# Mutational analysis of a nanobody designed against a SelT/selW/selH selenoprotein domain

The target was a SelT/selW/selH selenoprotein domain from a Nitrospirota bacterium.

Target sequence: MKIVIKYCRVCNYLPIAARLGLDIKNEFGLDVEYKAAGSGVFDLFCDGELIYSKLGEGDRFPKKGEAVSLLKKEIEKRK

Starting nanobody, numbered sequentially along the chain: QVQLQESGGGLVQAGGSLRLSCAASGTISNFDQMGWYRQAPGKEREFVATIFREGLRVYADSVKGRFTISRDNAKNTVYLQMNSLKPEDTAVYYCAVGPDSIYSPDDEDYYWGQGTQVTVSS

Computed backbone of the complex, before any changes:
């Protein structure tokens, strides 16, 4: 299972991505791949499927626990 | 309600080293993230490095292998060891700290120092 966070490097989103990746590691034991992007992107993918998009959610970062909850639902669908 | 005191900046020749320190004091001292950002003249502020309470260290690609971040939780202090400095590292370096309840350093609950100048001459 491949977890990817795409994040806008020039927007300084890397520490935000890293905090989320650490939360995912703590909750699921899954490692996260980080990929630089631009244009205000902050997107979470599970095996290529979009789980959360900042731009898609009205330019809002996920609240604490929100992205983890969405990812948990996706993981349960694959059992 | 948080005071941040940066130190350790200065002028150094290319290839040299500096160590920055930032001590946090005040009514809040249990920070999840302690880190560094920098801003060169005419450029936007950019991320340099952060260290989480769990000990995970995160670096911008431009400084990986040259800079090392560390923290002393008993002293509520974060350090940035800067080696192999280049003229493009010249900037004002800002200490930044934040709680684990937020993801973005642009939130009002994130605290910033006043900055310390680092100048690297060729």
């Amino acid at each position: 299972m491949k977890i990817v966070i795409k994040y806008c490097r020039v927007c300084n989103y890397l520490p935000i991505a890293a905090r989320l990746g650490l939360d995912i590691k703590n909750e699921f034991g899954l490692d996260v791949e980080y990929k630089a992007a631009g244009s205000g992107v902050f997107d979470l993918f599970c095996d290529g499927e979009l789980i959360y998009s900042k731009l898609g959610e009205g330019d809002r970062f996920p609240k604490k626990g929100e992205a983890v909850s969405l990812l948990k639902k996706e993981i349960e669908k694959r059992k | 309600q948080v005071q941040l005191q940066e130190s350790g900046g200065g002028l150094v020749q290319a290839g040299g080293s500096l160590r920055l320190s930032c001590a946090a004091s005040g009514t809040i001292s249990n920070f999840d993230q302690m880190g560094w950002y920098r801003q060169a003249p005419g450029k936007e502020r950019e991320f340099v490095a952060t260290i989480f309470r769990e000990g995970l260290r995160v670096y911008a690609d431009s400084v990986k292998g040259r800079f090392t971040i560390s923290r002393d939780n008993a002293k509520n202090t974060v350090y940035l060891q800067m080696n192999s400095l280049k003229p493009e590292d010249t900037a004002v370096y800002y200490c930044a700290v934040g709680p684990d309840s937020i993801y973005s350093p642009d939130d009002e609950d994130y605290y910033w120092g006043q900055g310390t100048q680092v100048t690297v001459s060729s």

None of these binders was made or assayed; all structures and outcomes were computed.

## 1. E54Q

In silico, E54Q left affinity for the target about the same. Binder Glu54, in CDR2, had formed a salt bridge with target Arg19 and packed against target Leu22. Glutamine instead hydrogen-bonded to target Asn26, which may have offset those losses. The starting design remained the current lead.

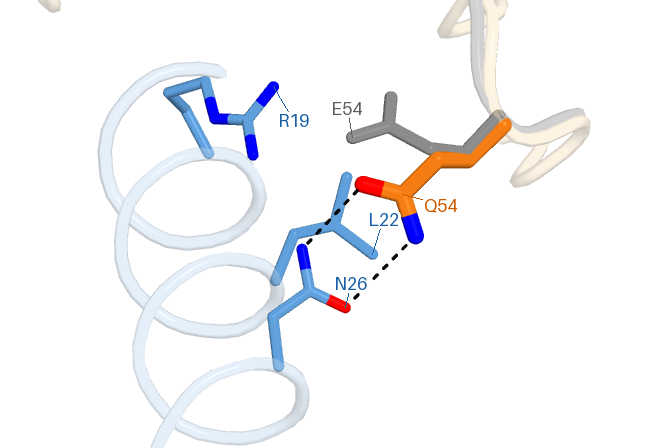
E54Q with target Arg19, Leu22 and Asn26, showing the old side chain in gray, the new one in orange and target residues in blue. Throughout, dashed lines are the polar contacts of just the one model drawn; the discussion ignores those that don't recur across predictions.

## 2. E54Y

For E54Y, the predicted outcome was a loss of affinity. Tyrosine gave up the glutamate's contacts without finding a stable partner, and neighbouring binder Phe52 lost its packing against target Leu22. Unlike glutamine, the ring apparently offered nothing in exchange for the salt bridge.

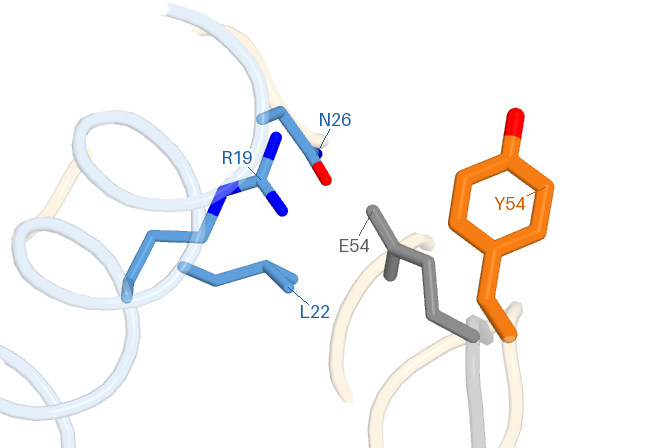
E54Y with target Arg19, Leu22 and Asn26.

## 3. T50K/E54F/D100F/P105D

The binder bearing T50K/E54F/D100F/P105D was predicted to fall far short of the current lead. It could not be placed reliably on the target, so its contacts were unknown. The mutations removed the acid paired with target Arg19 and put charges where the binder had met nonpolar target Pro15 and Ile16, either of which could have contributed.

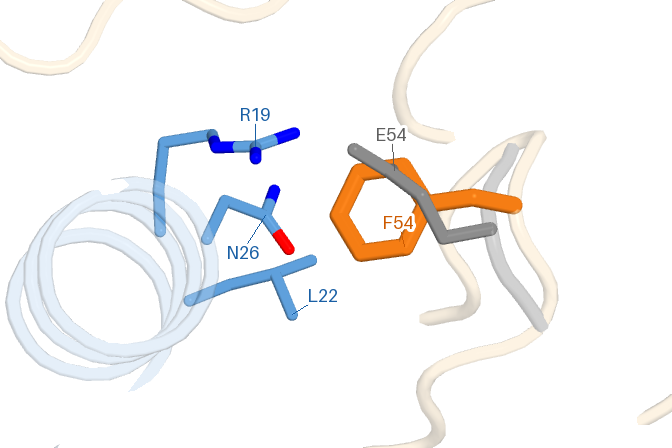
E54F superimposed on the earlier design's pose, with target Arg19, Leu22 and Asn26.

## 4. Q33E/F52L/L56F/S104N

The modelled interaction of the Q33E/F52L/L56F/S104N variant was much weaker than that of the current lead, and no dependable binding orientation emerged. Binder Phe52 had lain against target Ala18, Arg19 and Leu22, and binder Ser104 against target Phe61. Losing the Phe52 ring was a plausible cause, although that change was not isolated.

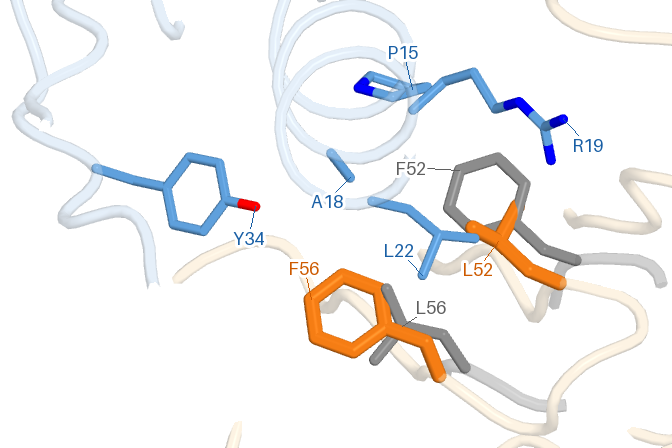
F52L/L56F with target Pro15, Ala18, Arg19, Leu22 and Tyr34.

## 5. F52W

F52W was a predicted regression from the current lead. In this CDR2 position, tryptophan kept contact with target Arg19 but exchanged target Ala18 and Leu22 for Pro15. The binder shifted, and target Arg19 lost its salt bridge to binder Asp32 and its packing against binder Asp32 and Tyr103. The larger ring probably could not fit against the helix without disturbing other contacts.

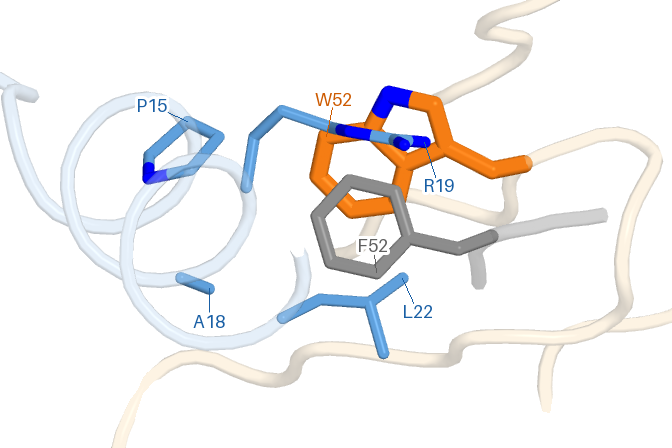
F52W with target Pro15, Ala18, Arg19 and Leu22.

## 6. D32E/F52Y/Y103H/P105T

After D32E/F52Y/Y103H/P105T, the binder showed a large loss in predicted affinity, and its placement was uncertain. Binder Asp32, Phe52 and Tyr103, one from each CDR, had converged on target Arg19, while binder Pro105 had rested on target Ile16. Even fairly conservative substitutions may have been too disruptive when made together around this site.

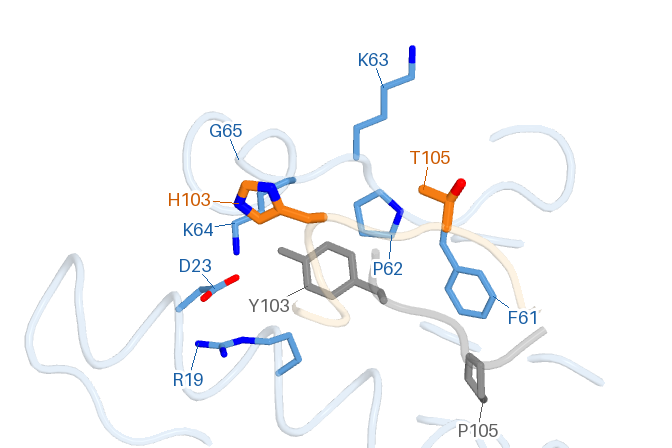
Y103H/P105T superimposed on the earlier design's pose, with target residues including Arg19, Asp23, Phe61 and Pro62.

## 7. P99V/S101P/S104T/P105A

In silico, the CDR3 mutations P99V/S101P/S104T/P105A raised affinity for the target. Binder Ser101 had only grazed target Lys64, whereas proline packed against target Arg19. Binder Ala105 met target Tyr13 and Phe61 instead of Ile16, binder Thr104 retained the contact with target Phe61, and binder Val99 made no lasting contact.

Packing was lost between binder Asp32 and target Arg19, and between binder Tyr103 and target Leu20. The new nonpolar contacts may have outweighed this, but no single mutation could be credited. This candidate became the current lead.

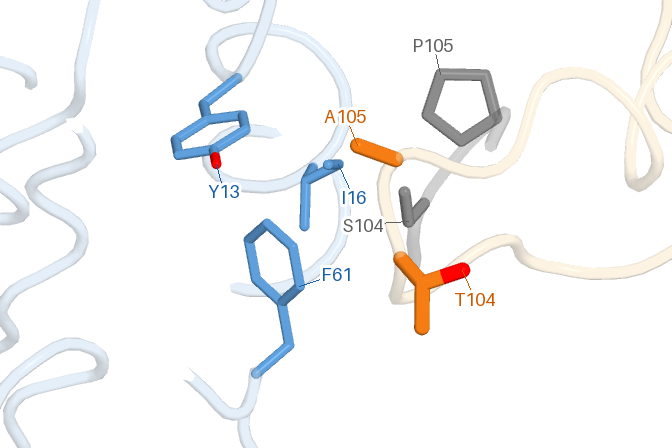
P105A/S104T with target Tyr13, Ile16 and Phe61.

## 8. Y59K/Y103W

For Y59K/Y103W, the predicted outcome was lower affinity than that of the current lead. Binder position 59 brushed target Leu14 both before and after mutation. Binder Trp103 packed against target Asp23 and Lys64, but lacked the tyrosine's hydrogen bond to Asp23 and its contact with target Arg19. These losses made position 103 the likelier cause.

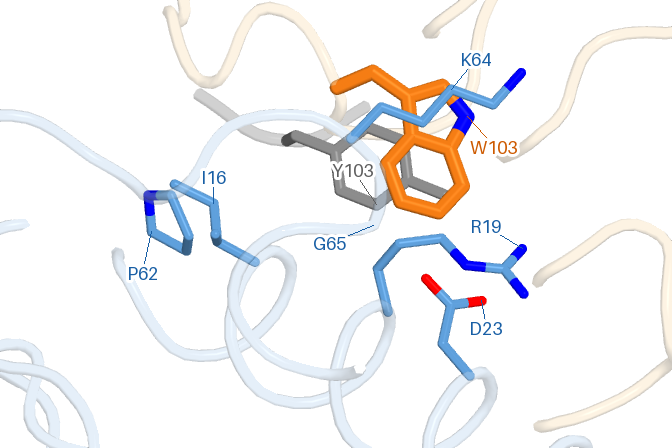
Y103W with target residues including Arg19, Asp23 and Lys64.

## 9. I102R

The binder bearing I102R outperformed the current lead in the predictions. Like isoleucine, the CDR3 arginine made only marginal contact with target Arg19. However, adjacent binder Tyr103 gained packing against target Ile16, Leu20 and Phe61 while leaving Lys64, and binder Thr104 loosened its contact with target Phe61. The benefit was probably indirect, through better seating of the tyrosine. I102R was carried forward.

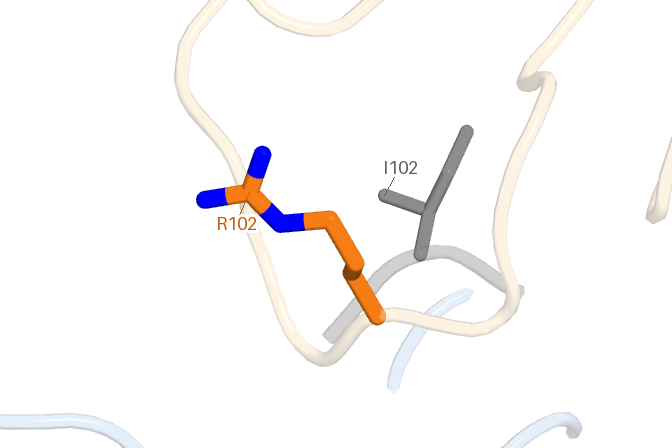
I102R, with no target residue near enough to be drawn.

## 10. D32N/F52K/P101T/T104A

The interaction made by the D32N/F52K/P101T/T104A variant lost much of its computed strength, and no reliable complex was obtained. Binder Asp32, Phe52 and Pro101 had all engaged target Arg19. Neutralizing the aspartate and replacing the ring with a positive lysine may have made this surface inhospitable to the arginine.

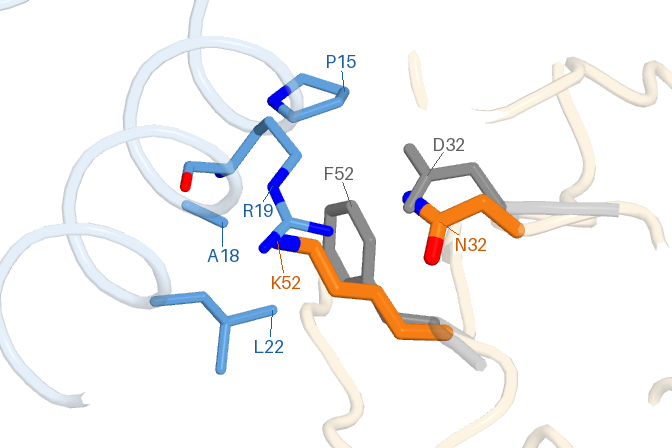
F52K/D32N superimposed on the earlier design's pose, with target Pro15, Ala18, Arg19 and Leu22.

## 11. V58W/Y59W

V58W/Y59W was a large predicted regression from the current lead, with the binding mode left unresolved. Binder Val58, in CDR2, had fitted against target Leu14 and Ala18, while binder Tyr59 had only skimmed that leucine. Adjacent tryptophans may have been too bulky for so close an approach to the helix.

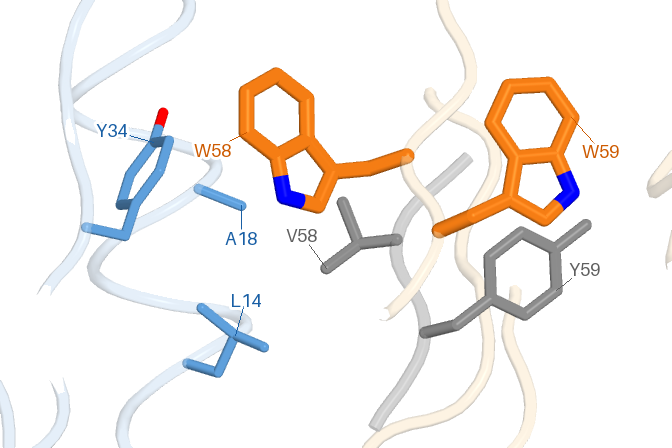
V58W/Y59W with target Leu14, Ala18 and Tyr34.

## 12. E54W/L56V/Y103H/A105L

After E54W/L56V/Y103H/A105L, expected affinity fell far below that of the current lead. The mutations removed binder Glu54 and Tyr103, the polar partners of target Arg19 and Asp23, respectively. They also shortened the binder leucine touching target Leu22 and enlarged the alanine facing target Tyr13 and Phe61. No trustworthy structure was available to distinguish these effects.

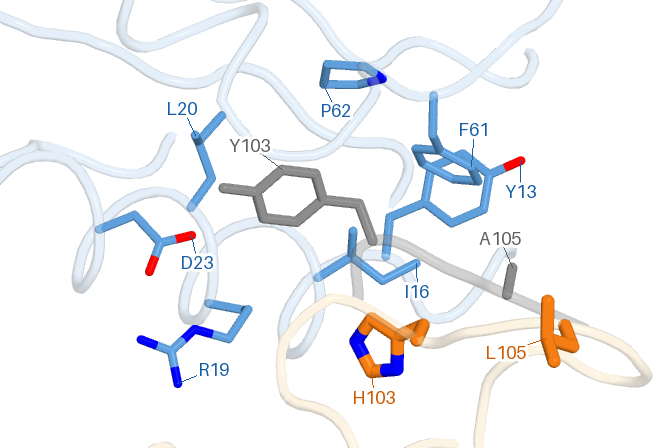
Y103H/A105L superimposed on the earlier design's pose, with target residues including Tyr13, Arg19, Asp23 and Phe61.

## 13. E54S

In silico, E54S lowered affinity for the target. Serine lost the salt bridge to target Arg19 and scarcely reached target Leu22. Since glutamine had been tolerated in the starting design, this binder position appeared to need reach as well as polarity.

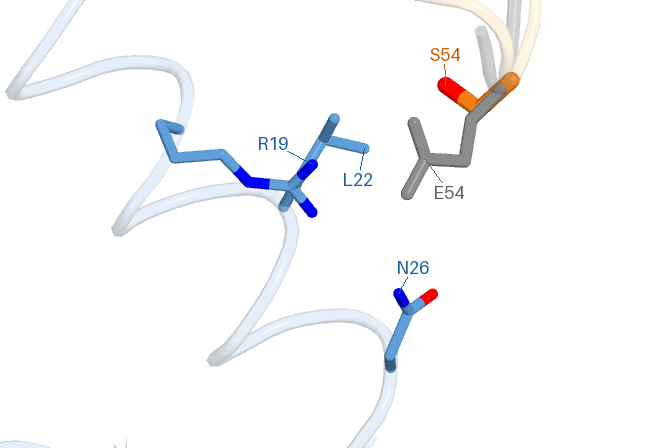
E54S with target Arg19, Leu22 and Asn26.

## 14. G98L/D109Y

For G98L/D109Y, the predicted outcome was a gain of affinity. Neither CDR3 position made a persistent contact with the target before or after mutation, so the contacts did not explain the result. An effect on loop conformation was possible but not shown. Both mutations were incorporated into the current lead.

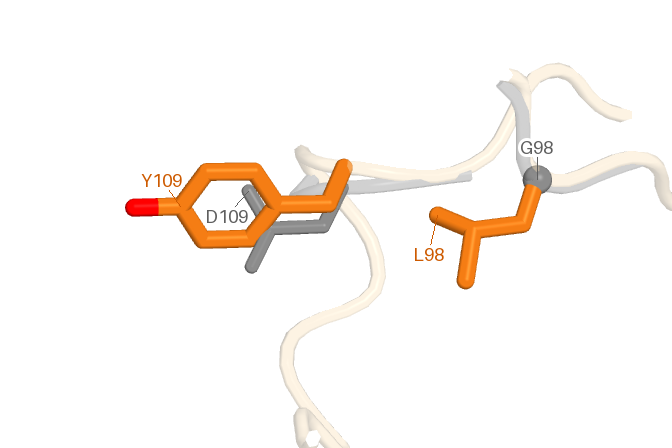
G98L/D109Y, with no target residue near enough to be drawn.

## 15. F52Y/E54Y

The binder bearing F52Y/E54Y was predicted to underperform the current lead by a wide margin, and it adopted no well-defined orientation. E54Y, which removed a salt bridge to target Arg19, had already been unfavorable alone. The added hydroxyl at binder position 52 may also have been poorly suited to nonpolar target Ala18 and Leu22.

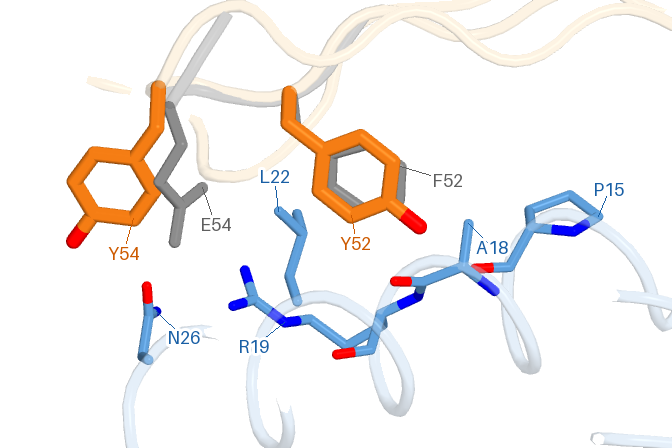
F52Y/E54Y superimposed on the earlier design's pose, with target Pro15, Ala18, Arg19, Leu22 and Asn26.

## 16. L56Y/V58Q/Y103F/T104I

The modelled interaction of the L56Y/V58Q/Y103F/T104I variant was far weaker than that of the current lead. Binder Tyr56 still met target Leu22, but binder Gln58 only grazed target Ala18 and Tyr34, and binder Phe103 and Ile104 made no stable contact.

The nanobody shifted, losing framework contacts with target Asn12 and bringing its own Arg53 near the like-charged target Arg19. New contacts from binder Gln33 and Leu98 to target Pro15 apparently did not compensate.

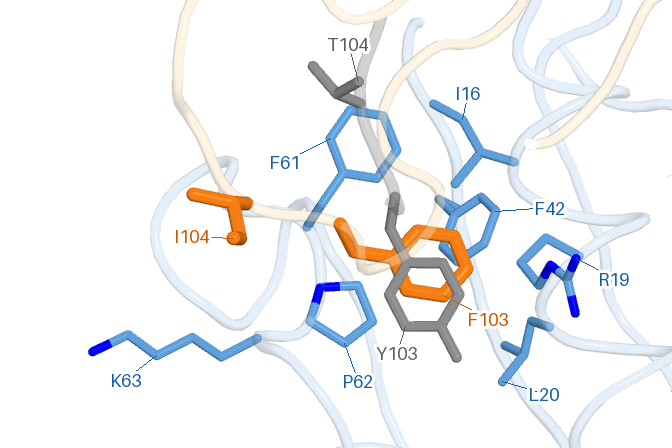
Y103F/T104I with target residues including Ile16, Arg19, Leu20 and Phe61.

## 17. D32F/Y103L

D32F/Y103L represented a steep predicted decline from the current lead, and no credible placement was found. Phenylalanine could not reproduce the salt bridge from binder Asp32 to target Arg19, nor leucine the hydrogen bond from binder Tyr103 to target Asp23. Nonpolar bulk seemed a poor substitute for these interactions.

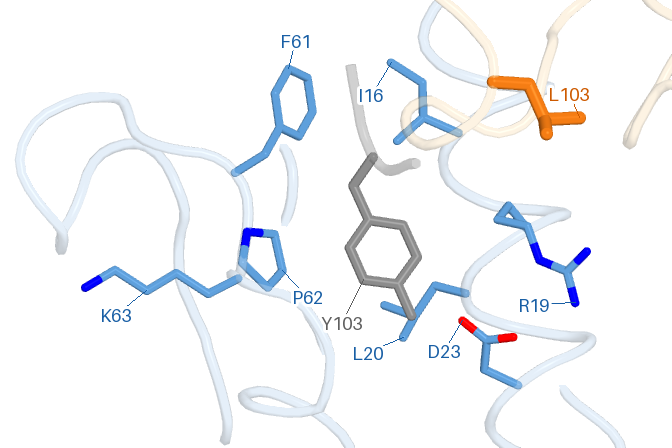
Y103L superimposed on the earlier design's pose, with target residues including Ile16, Arg19, Leu20 and Asp23.

## 18. D32W/Y59P/Y103N/A105I

After D32W/Y59P/Y103N/A105I, the binder showed a large loss in computed affinity, and its new contacts could not be assigned. Binder Asp32 and Tyr103 were again replaced. Proline may additionally have distorted the CDR2 backbone, and isoleucine may have crowded target Tyr13 and Phe61.

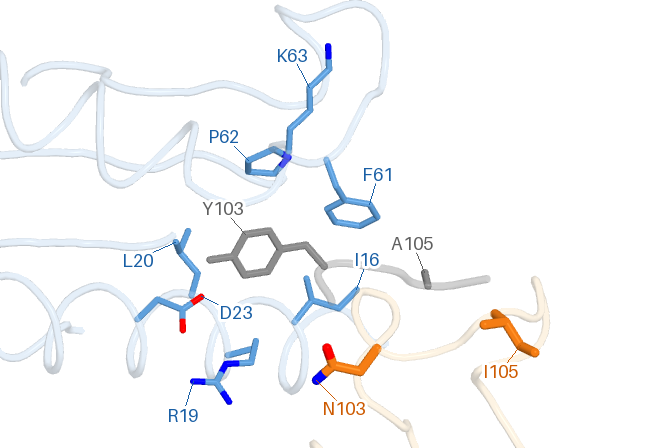
Y103N/A105I superimposed on the earlier design's pose, with target residues including Ile16, Arg19, Asp23 and Phe61.

## 19. Y103L

In silico, Y103L alone sharply lowered affinity for the target. Binder Tyr103 had packed among target Ile16, Arg19, Leu20, Phe61 and Pro62 and hydrogen-bonded to Asp23, whereas leucine packed only against target Lys64. The nanobody moved, breaking its backbone hydrogen bonds to target Asn12. Binder Gln33 engaged target Pro15, but binder Arg53 approached the positive target Arg19. The tyrosine therefore appeared to anchor the orientation of the whole binder.

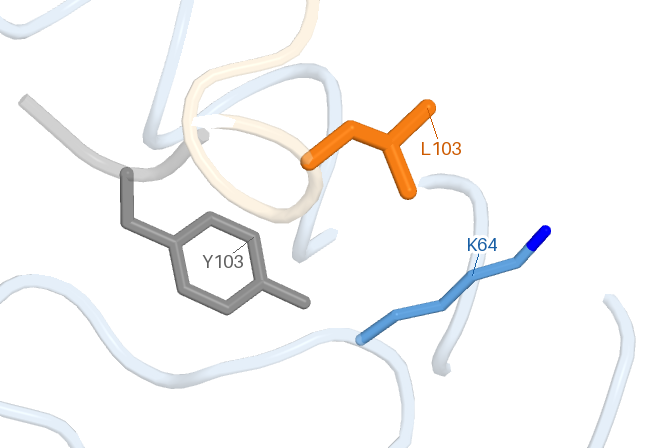
Y103L with target Lys64, showing the old binder superimposed on the new pose.

## Final design and interface preferences

The best design was candidate 14, which carried G98L/P99V/S101P/I102R/S104T/P105A/D109Y, all in CDR3. It was predicted to bind far better than the starting nanobody, and its interface was modelled with confidence.

Final sequence: QVQLQESGGGLVQAGGSLRLSCAASGTISNFDQMGWYRQAPGKEREFVATIFREGLRVYADSVKGRFTISRDNAKNTVYLQMNSLKPEDTAVYYCAVLVDPRYTADDEYYYWGQGTQVTVSS

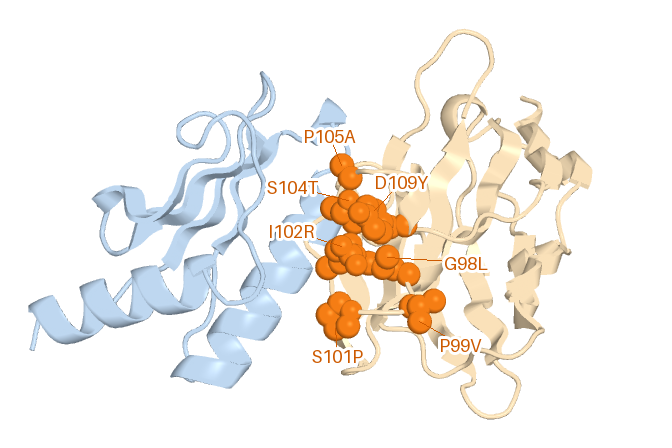
The final complex, with the target in pale blue, the binder in pale orange and side chains differing from the start as orange spheres.

The predictions favored a binder that surrounded target Arg19, with salt bridges from binder Asp32 and Glu54 and packing from binder Phe52, Pro101 and Tyr103. Tyrosine at 103 was the clearest preference, probably because its ring fitted between the target's helix and loop while its hydroxyl reached target Asp23. Binder position 52 favored phenylalanine, and position 54 a polar side chain with sufficient reach, either glutamate or glutamine.

Around this core, modest nonpolar side chains were retained: binder Leu56 against target Leu22, binder Val58 against target Leu14 and Ala18, and binder Ala105 against target Tyr13 and Phe61. Binder framework residues Tyr37, Arg45 and Phe47 held target Asn12 and were never varied.

The predictions disfavored leucine at binder position 103, tryptophan at 52, and tyrosine or serine at 54. Other replacements of binder Tyr103, changes to Asp32 and added bulk at 58 and 59 also fared poorly, though only combinations were examined. Overall, the predictions favored preserving the contacts with target Arg19 and Asp23 while adjusting CDR3 around an intact Tyr103.